Researcher: Our target is a thermonuclease family protein from the Rhizobium/Agrobacterium group, possibly one domain of it. Target sequence: MVICLVASAASAQQPKSSSSAFSVCGSGQRITCVVDGDTFWFRGEKIRIADIDTPELSPPRCERERERGLAAKQRLLDILNSGPLSFEIGAREEDRFGRKLRIVYRDRRSVGDILIAEGLARKWEGSRRSWCE
The binder is a 65-residue minibinder. Starting binder sequence: LQEYKEDLAEYQKKLKAYKAGRPGEVNPEYSAGGKLTPEELAFSIKWLKAMVAKYKQKIAEAEAQ

This is the structural model for those sequences.
């Protein structure tokens, strides 16, 4: 029996693995590096992951926040280096500090949702923002 | 060396704003009106003071080379 579909072309994933080379941000010019669990630089643009909150690192509010923030930062670094990225504009294009507000996807999975599911981020709710409890 | 001086200036700017009770002027995470308890503010200020001291030392060491 002949299959009439011409869509038997391989729709398999391209062999492209992660081509991003994110590092942890250091001193100097920032191009592609992670600042903390919800903020990173990509190709010279500072991106804030929309609608989540992660523990703050610069400065932290307590030792617990510092420890949890370091874990979130490392996890974001690993996620961003593990596959192709795509972006949607959040509620606004950017904030008053010049950060691009984006919903970030890795392989069509929301990075924010991954971090929330792992306990490393919280959904933004406008209250209860301390990580020091 | 110049990168350390830029970092120091940034930490000094943050420290000044935090001491004034206005972290939202320099920290985007507080621009939407988040609150710090007195204990949280004190911890953050102590951390910022330590970073200022750290970068002053790095600069002094680099300039002594």
């Amino acid at each position: 029996m002949v299959i009439c579909l011409v869509a038997s072309a391989a729709s398999a994933q391209q062999p492209k693995s992660s081509s991003s080379a994110f590092s942890v941000c250091g001193s100097g010019q920032r191009i592609t590096c992670v600042v903390d669990g919800d903020t990173f630089w990509f190709r010279g643009e500072k991106i804030r992951i929309a609608d989540i909150d992660t523990p703050e690192l610069s400065p932290p509010r307590c030792e617990r926040e510092r420890e949890r923030g370091l874990a979130a930062k490392q996890r974001l670094l690993d996620i961003l280096n593990s596959g192709p990225l795509s972006f949607e504009i959040g509620a606004r294009e950017e904030d008053r500090f010049g950060r691009k507000l984006r919903i970030v996807y890795r392989d069509r999975r929301s990075v924010g949702d991954i971090l929330i599911a792992e306990g490393l981020a919280r959904k933004w709710e406008g209250s209860r923002r301390s990580w020091c409890e | 060396l110049q990168e350390y001086k830029e970092d120091l200036a940034e930490y000094q700017k943050k420290l000044k704003a935090y001491k004034a009770g206005r972290p939202g002027e320099v920290n985007p995470e507080y621009s939407a009106g988040g609150k710090l308890t007195p204990e949280e503010l004190a911890f953050s200020i102590k951390w910022l003071k330590a970073m200022v001291a750290k970068y002053k030392q790095k600069i002094a060491e680099a300039e002594a080379q």
Where does it sit?

Modeller: Mostly on target loops. The binder's two helices lie along a proline-rich stretch of the target, centred on S58, P59, P60 and R61, while the loop joining them reaches toward F97 and R99. In helix 1, E3 and D7 meet the target's S27, K14 hydrogen-bonds to S58 and Y18 lies on P59. In helix 2, E40, F43, S44, W47 and L48 cover P59, P60, R61 and their surroundings. Every structure and every outcome we discuss is a model's prediction, not a laboratory measurement.

Researcher: The first mutant carries E3P, F43M and S44N. E3 rests on the target's S27 and G28, F43 covers P60, R61, C62 and E63, and S44 touches P59 and hydrogen-bonds to the backbone of P60. Does this set make the binder stickier?

Modeller: No, it is predicted to be far less sticky, and the incumbent stays. The model can't place the mutant reliably, so there are no new contacts to read. Losing F43's aromatic ring may contribute, but the three substitutions can't be separated.

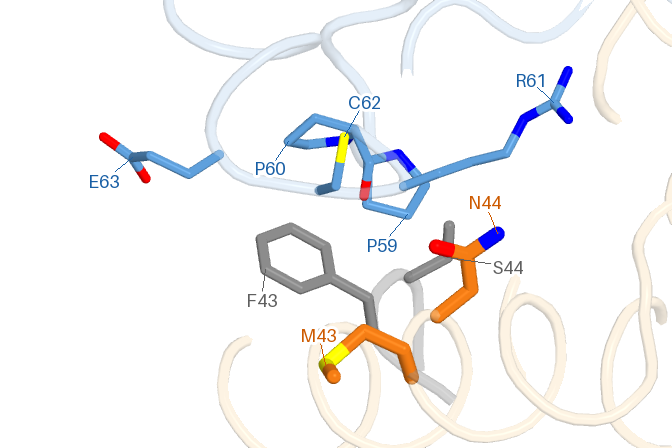
Close-up of F43M and S44N, with the old side chains gray, the new ones orange and target residues P59, P60, R61, C62 and E63 blue. Each close-up shows one of several predicted models, with close polar atoms joined by dashes; some don't hold up in repeat predictions, and the text doesn't count them.

Researcher: Next, P28D and Y30H, both in the connecting loop. P28 sits against the target's F97 and R99, and Y30 hydrogen-bonds to R61. Does this mutant weaken or strengthen the association?

Modeller: It strengthens it, by prediction, and becomes the incumbent. D28 keeps only a slight touch on F97, while H30 now hydrogen-bonds to the target's E56 and rests against it. Nearby, the binder's E29 settles on F97 and R99 and is no longer crowded by the acidic D53 and E56. That relief of like charges may help, though the pair was tested together.

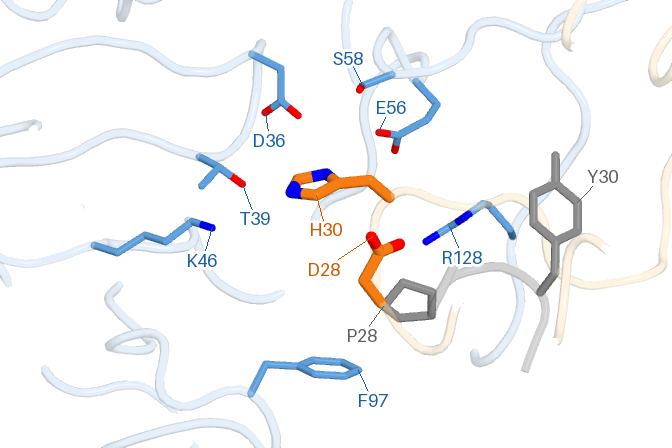
Close-up of P28D and Y30H, with the old binder laid onto the new pose and target residues D36, T39, K46, E56, S58, F97 and R128.

Researcher: Now A32Y, S44Q and W47L. A32 grazes the target's R61 and R128, S44 holds P59 and the backbone of P60, and W47 spreads over S58, P59 and P60. Is predicted binding gained or reduced?

Modeller: Reduced, and by a wide margin; the incumbent stays. Again the mutant has no dependable placement, so its contacts can't be described. Leucine has no aromatic ring to lay against the prolines, which may be part of the loss, but nothing here isolates W47L.

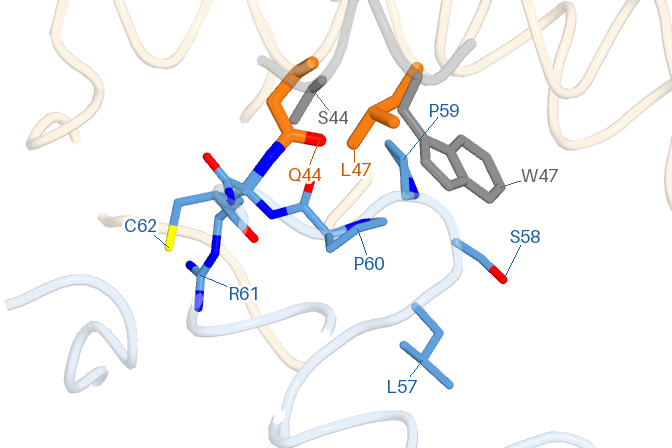
Close-up of S44Q and W47L, with target residues L57, S58, P59, P60, R61 and C62.

Researcher: Then D7E with E10K, both in helix 1. D7 hydrogen-bonds to the target's S27; E10 has no steady contact with the target. Does predicted binding survive intact?

Modeller: Yes, intact: the mutant comes out about level, so the incumbent stays. E7 still lies against S27, though without the hydrogen bond, and K10 still touches nothing steadily. Glutamate keeps aspartate's negative charge, which may be why the swap is tolerated.

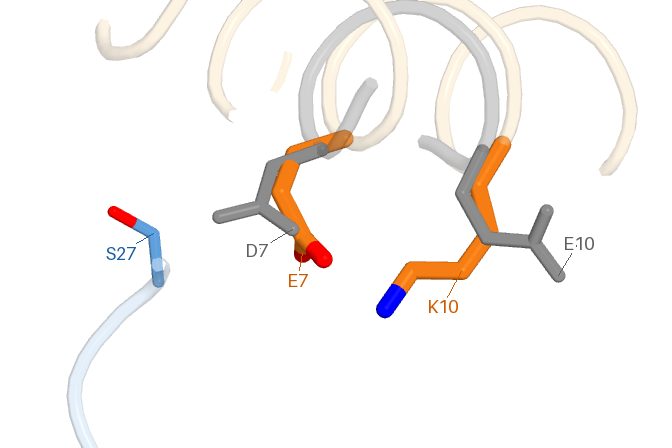
Close-up of D7E and E10K, with target residue S27.

Researcher: What about D28T and E40R? D28 only grazes the target's F97, while E40 rests on R61 and C132 and hydrogen-bonds to S130. Is this mutant stickier?

Modeller: No, it is predicted to be less sticky, and the incumbent stays. T28 grazes F97 much as before. R40 still lies on R61 and C132 but loses the bond to S130, and H30's hydrogen bond to E56 disappears too. Placing a positive arginine beside the target's own R61 is a likely drawback, with D28T's share unknown.

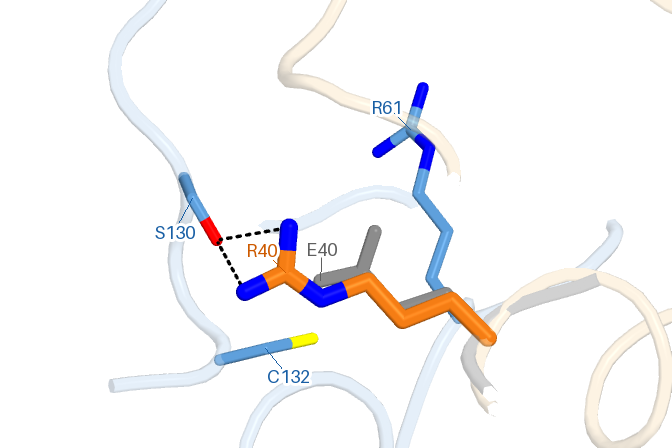
Close-up of E40R, with target residues R61, S130 and C132.

Researcher: Next come L1N, N27D and A53E. N27, in the loop, grazes the target's F97; L1 and A53 have no steady contact with the target. Does this mutant weaken or strengthen the association?

Modeller: It strengthens it, by prediction, and is the new incumbent. D27 now grazes R61 instead of F97, and its neighbour D28 gains a firmer contact with F97. N1 and E53 still touch nothing steadily. A negative charge near R61 could help, but the contacts are too slight to explain the gain fully.

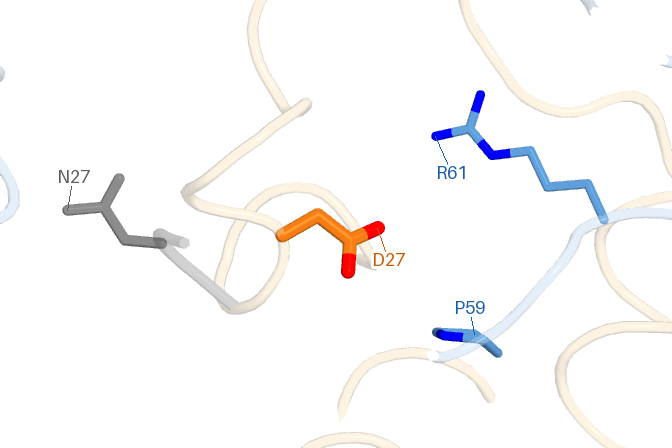
Close-up of N27D, with the old binder laid onto the new pose and target residues P59 and R61.

Researcher: Now K14Q with E40R. K14 hydrogen-bonds to the backbone of the target's S58, and E40 has its contacts with R61, C132 and S130. Is predicted binding gained or reduced?

Modeller: Reduced, heavily, so the incumbent stays. Q14 merely grazes S58 and P59. R40 keeps R61 and C132 and even forms a salt bridge with the target's E133, but the bond to S130 goes, as does D28's contact with F97. The loss of K14's hydrogen bond is one plausible cause; the new salt bridge evidently doesn't compensate.

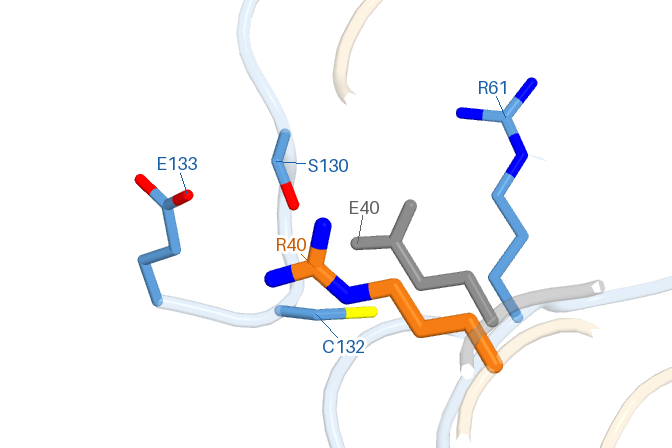
Close-up of E40R, with target residues R61, S130, C132 and E133.

Researcher: Then K14R and Y55F. K14 holds the backbone of the target's S58, and Y55, in helix 2, grazes S27. Does predicted binding survive intact?

Modeller: Yes, it's about unchanged, and the incumbent stays. R14 makes the same hydrogen bond to the backbone of S58, and F55 grazes S27 just as the tyrosine did. Arginine shares lysine's positive charge and is similarly long, which probably explains the tolerance at position 14.

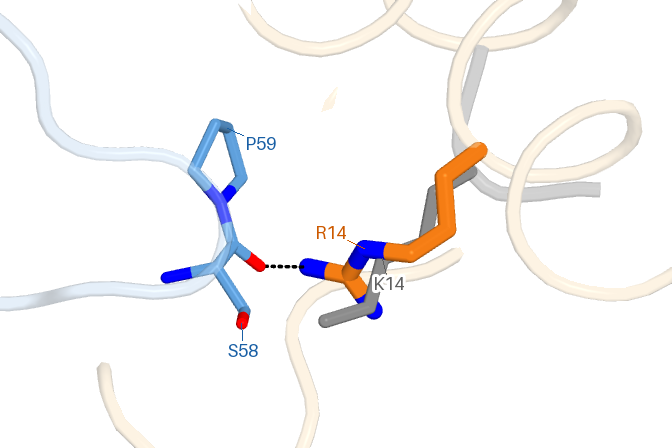
Close-up of K14R, with target residues S58 and P59.

Researcher: How about A32G, E40I and S44I? A32 grazes the target's R128, E40 contacts R61, C132 and S130, and S44 touches P59 and bonds to the backbone of P60. Is the mutant stickier?

Modeller: No, it is predicted to be far less sticky, and the incumbent stays. G32 grazes R61 and R128. I40 keeps only R61, and I44 lies on P59 and R61. Contacts from D7, D28 and L36 vanish as well. Isoleucine's side chain can't hydrogen-bond, so the bonds to S130 and P60 are both lost, a likely part of the damage.

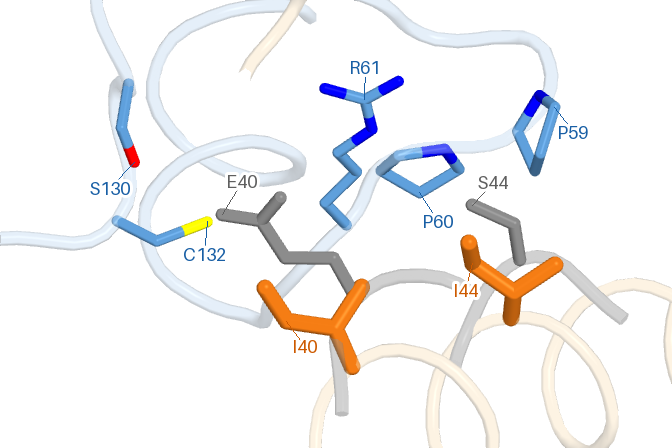
Close-up of E40I and S44I, with target residues P59, P60, R61, S130 and C132.

Researcher: Next, E3S, G33P and S44T. E3 rests on the target's S27 and G28, G33 has no steady contact, and S44 again serves P59 and P60. Does this weaken or strengthen the association?

Modeller: It weakens it, by prediction, and the incumbent stays. S3 keeps S27 but not G28. P33 gains a contact with R61, and Y18 gains a hydrogen bond to R61. T44 still lies on P59, yet its bond to P60 is gone. Threonine keeps the hydroxyl but is bulkier, which may be what disturbs that bond.

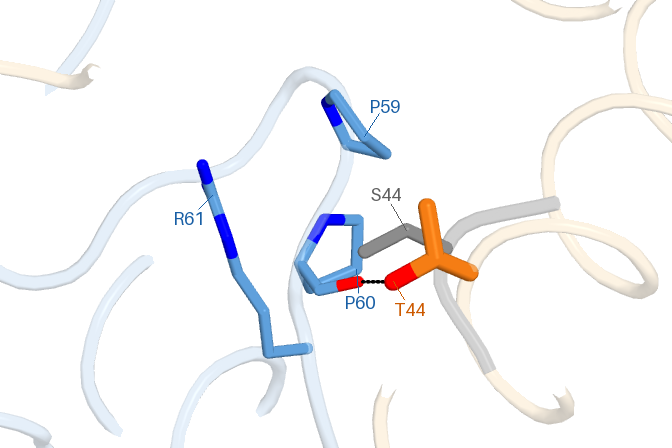
Close-up of S44T, with target residues P59, P60 and R61.

Researcher: Now K14A with E40Y. K14 still bonds to the backbone of the target's S58, and E40 still reaches R61, C132 and S130. Is predicted binding gained or reduced?

Modeller: Reduced, by a large amount; the incumbent stays. The model gives no trustworthy placement, so new contacts can't be listed. Alanine's side chain can't replace K14's hydrogen bond, which may matter, but E40Y could be equally to blame.

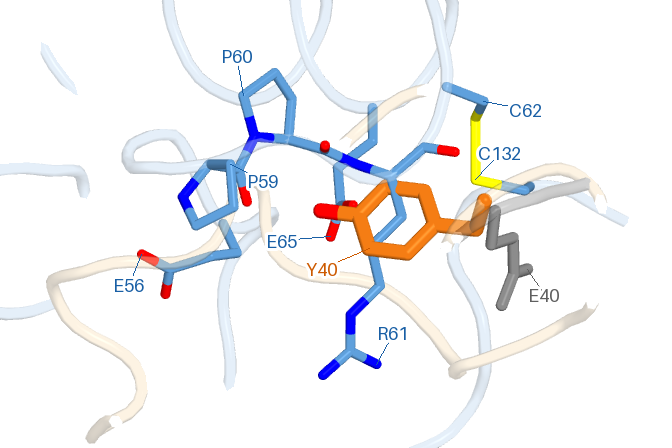
Close-up of E40Y laid onto the earlier design's pose, with target residues E56, P59, P60, R61, C62, E65 and C132.

Researcher: Then E10K and A32P. E10 has no steady contact with the target, and A32, in the loop, grazes R128. Does predicted binding survive intact?

Modeller: Yes, and it improves, so this mutant becomes the incumbent. K10 still touches nothing steadily, and P32 grazes R61. Elsewhere, D27 forms a salt bridge with the target's R96 and H30 adds a contact with S58, while E40 loses its bond to S130 and D28 its contact with F97. Proline is rigid and may steady the loop, but the contacts don't prove it.

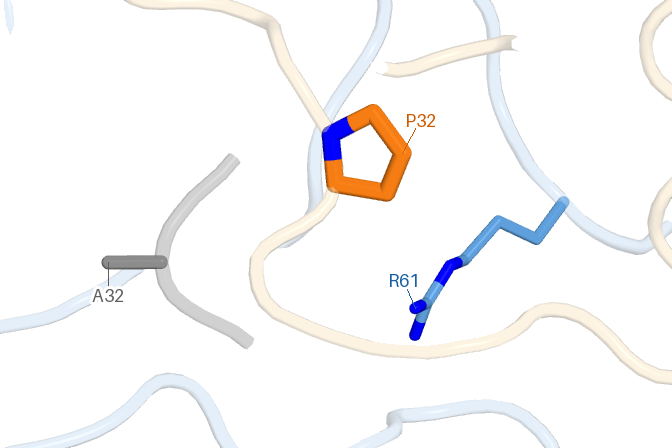
Close-up of A32P, with the old binder laid onto the new pose and target residue R61.

Researcher: What of D7K, D27E and H30Y? D7 bonds to the target's S27, D27 pairs with R96, and H30 bonds to E56 and also touches S58. Is this mutant stickier?

Modeller: No, it is predicted to be less sticky, and the incumbent stays. The whole pose shifts. K7 ends up near the target's R30, a like charge; E27 only grazes R61, R96 and F97; and Y30 moves onto R48, L101 and W124. E40 regains S130, but E29 loses F97. The repulsion at K7 is a reasonable suspect among three.

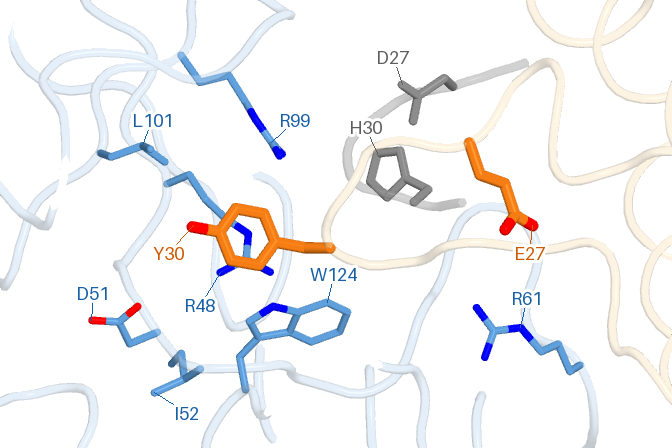
Close-up of D27E and H30Y, with the old binder laid onto the new pose and target residues R48, D51, I52, R61, R99, L101 and W124.

Researcher: Next, E3A and F43M. E3 lies on the target's S27 and G28, and F43 covers P60, R61, C62 and E63. Does the pair weaken or strengthen the association?

Modeller: It weakens it, by prediction, and the incumbent stays. A3 keeps S27 but loses G28, and M43 keeps R61 and C62 but loses P60 and E63. Both replacements cover less of the target, which fits the result without dividing the blame.

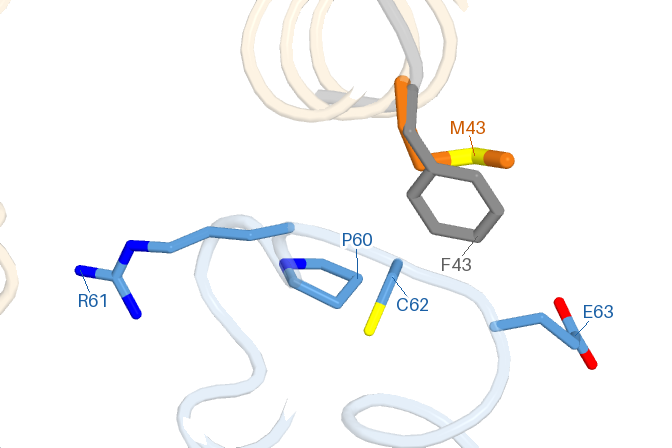
Close-up of F43M, with target residues P60, R61, C62 and E63.

Researcher: Now E29N with E40D. E29 forms a salt bridge with the target's K46 and lies on F97 and R99; E40 rests on R61. Is predicted binding gained or reduced?

Modeller: Reduced, by a wide margin, and the incumbent stays. N29 merely grazes E56 and R128, while D40 still rests on R61. The D27 pairing with R96 and H30's bond to E56 also go. Asparagine is uncharged and can't keep the salt bridge to K46, a likely contributor.

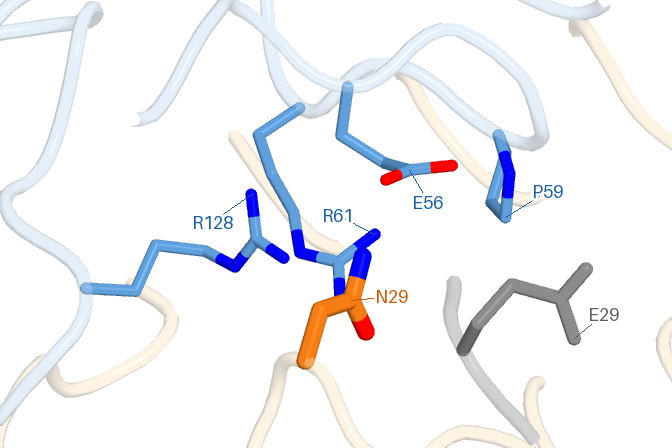
Close-up of E29N, with the old binder laid onto the new pose and target residues E56, P59, R61 and R128.

Researcher: And L36R, E39I and E40D? L36 and E40 both rest on the target's R61, and E39 grazes it. Does predicted binding survive intact?

Modeller: No, it weakens greatly, and the incumbent stays. R36 still touches R61 but brings a like charge to it; I39 loses its contact, and D40 keeps R61. The loop again loses D27's salt bridge and H30's contacts with E56. Repulsion between R36 and R61 is the simplest suspect, though not an isolated one.

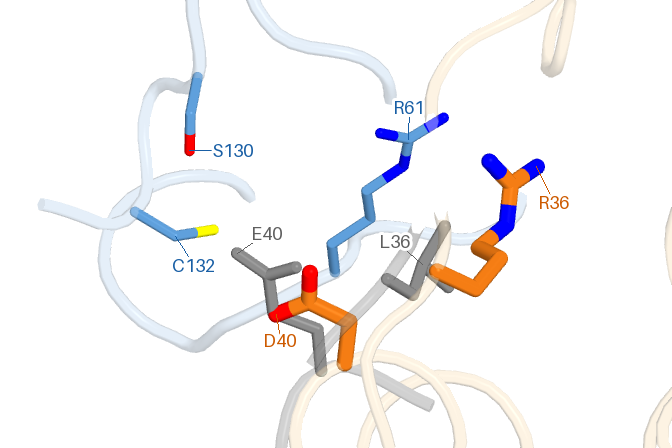
Close-up of L36R and E40D, with target residues R61, S130 and C132.

Researcher: Which design stands as the best, and how does it compare with the start?

Modeller: The mutant with E10K and A32P, which also carries L1N, N27D, P28D, Y30H and A53E. It is predicted to bind far better than the start. Final binder sequence: NQEYKEDLAKYQKKLKAYKAGRPGEVDDEHSPGGKLTPEELAFSIKWLKAMVEKYKQKIAEAEAQ

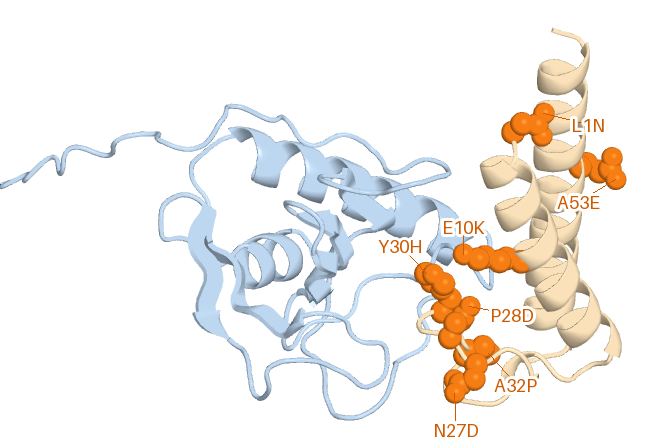
The whole final complex, with the target pale blue, the binder pale orange and the side chains that differ from the start shown as orange spheres.

Researcher: So what does this target want from a binder?

Modeller: For the proline stretch, the predictions favor keeping F43 and W47 as broad aromatics and S44 as a small hydroxyl residue. Every replacement tried there scores worse, including threonine at 44, though always alongside other substitutions. Position 14 favors a long, positive side chain that bonds to the backbone of S58: arginine matches lysine, while mutants with glutamine or alanine fall well behind.

Around the target's basic residues, the predictions favor acids: D27 toward R96, E29 toward K46, and E40 on R61. Arginine, isoleucine, tyrosine and even aspartate at 40 all appear in weaker mutants, never alone. L36 is best left uncharged beside R61. H30 suits E56 in the final pose, and at the S27 edge the predictions favor E3 and an acid at 7.

The things to avoid are positive charge near R61 or R30, and trading away the hydrogen bonds to S58 and P60. Positions without steady target contact, such as 1, 10 and 53, look more forgiving, but their own effects remain unseparated.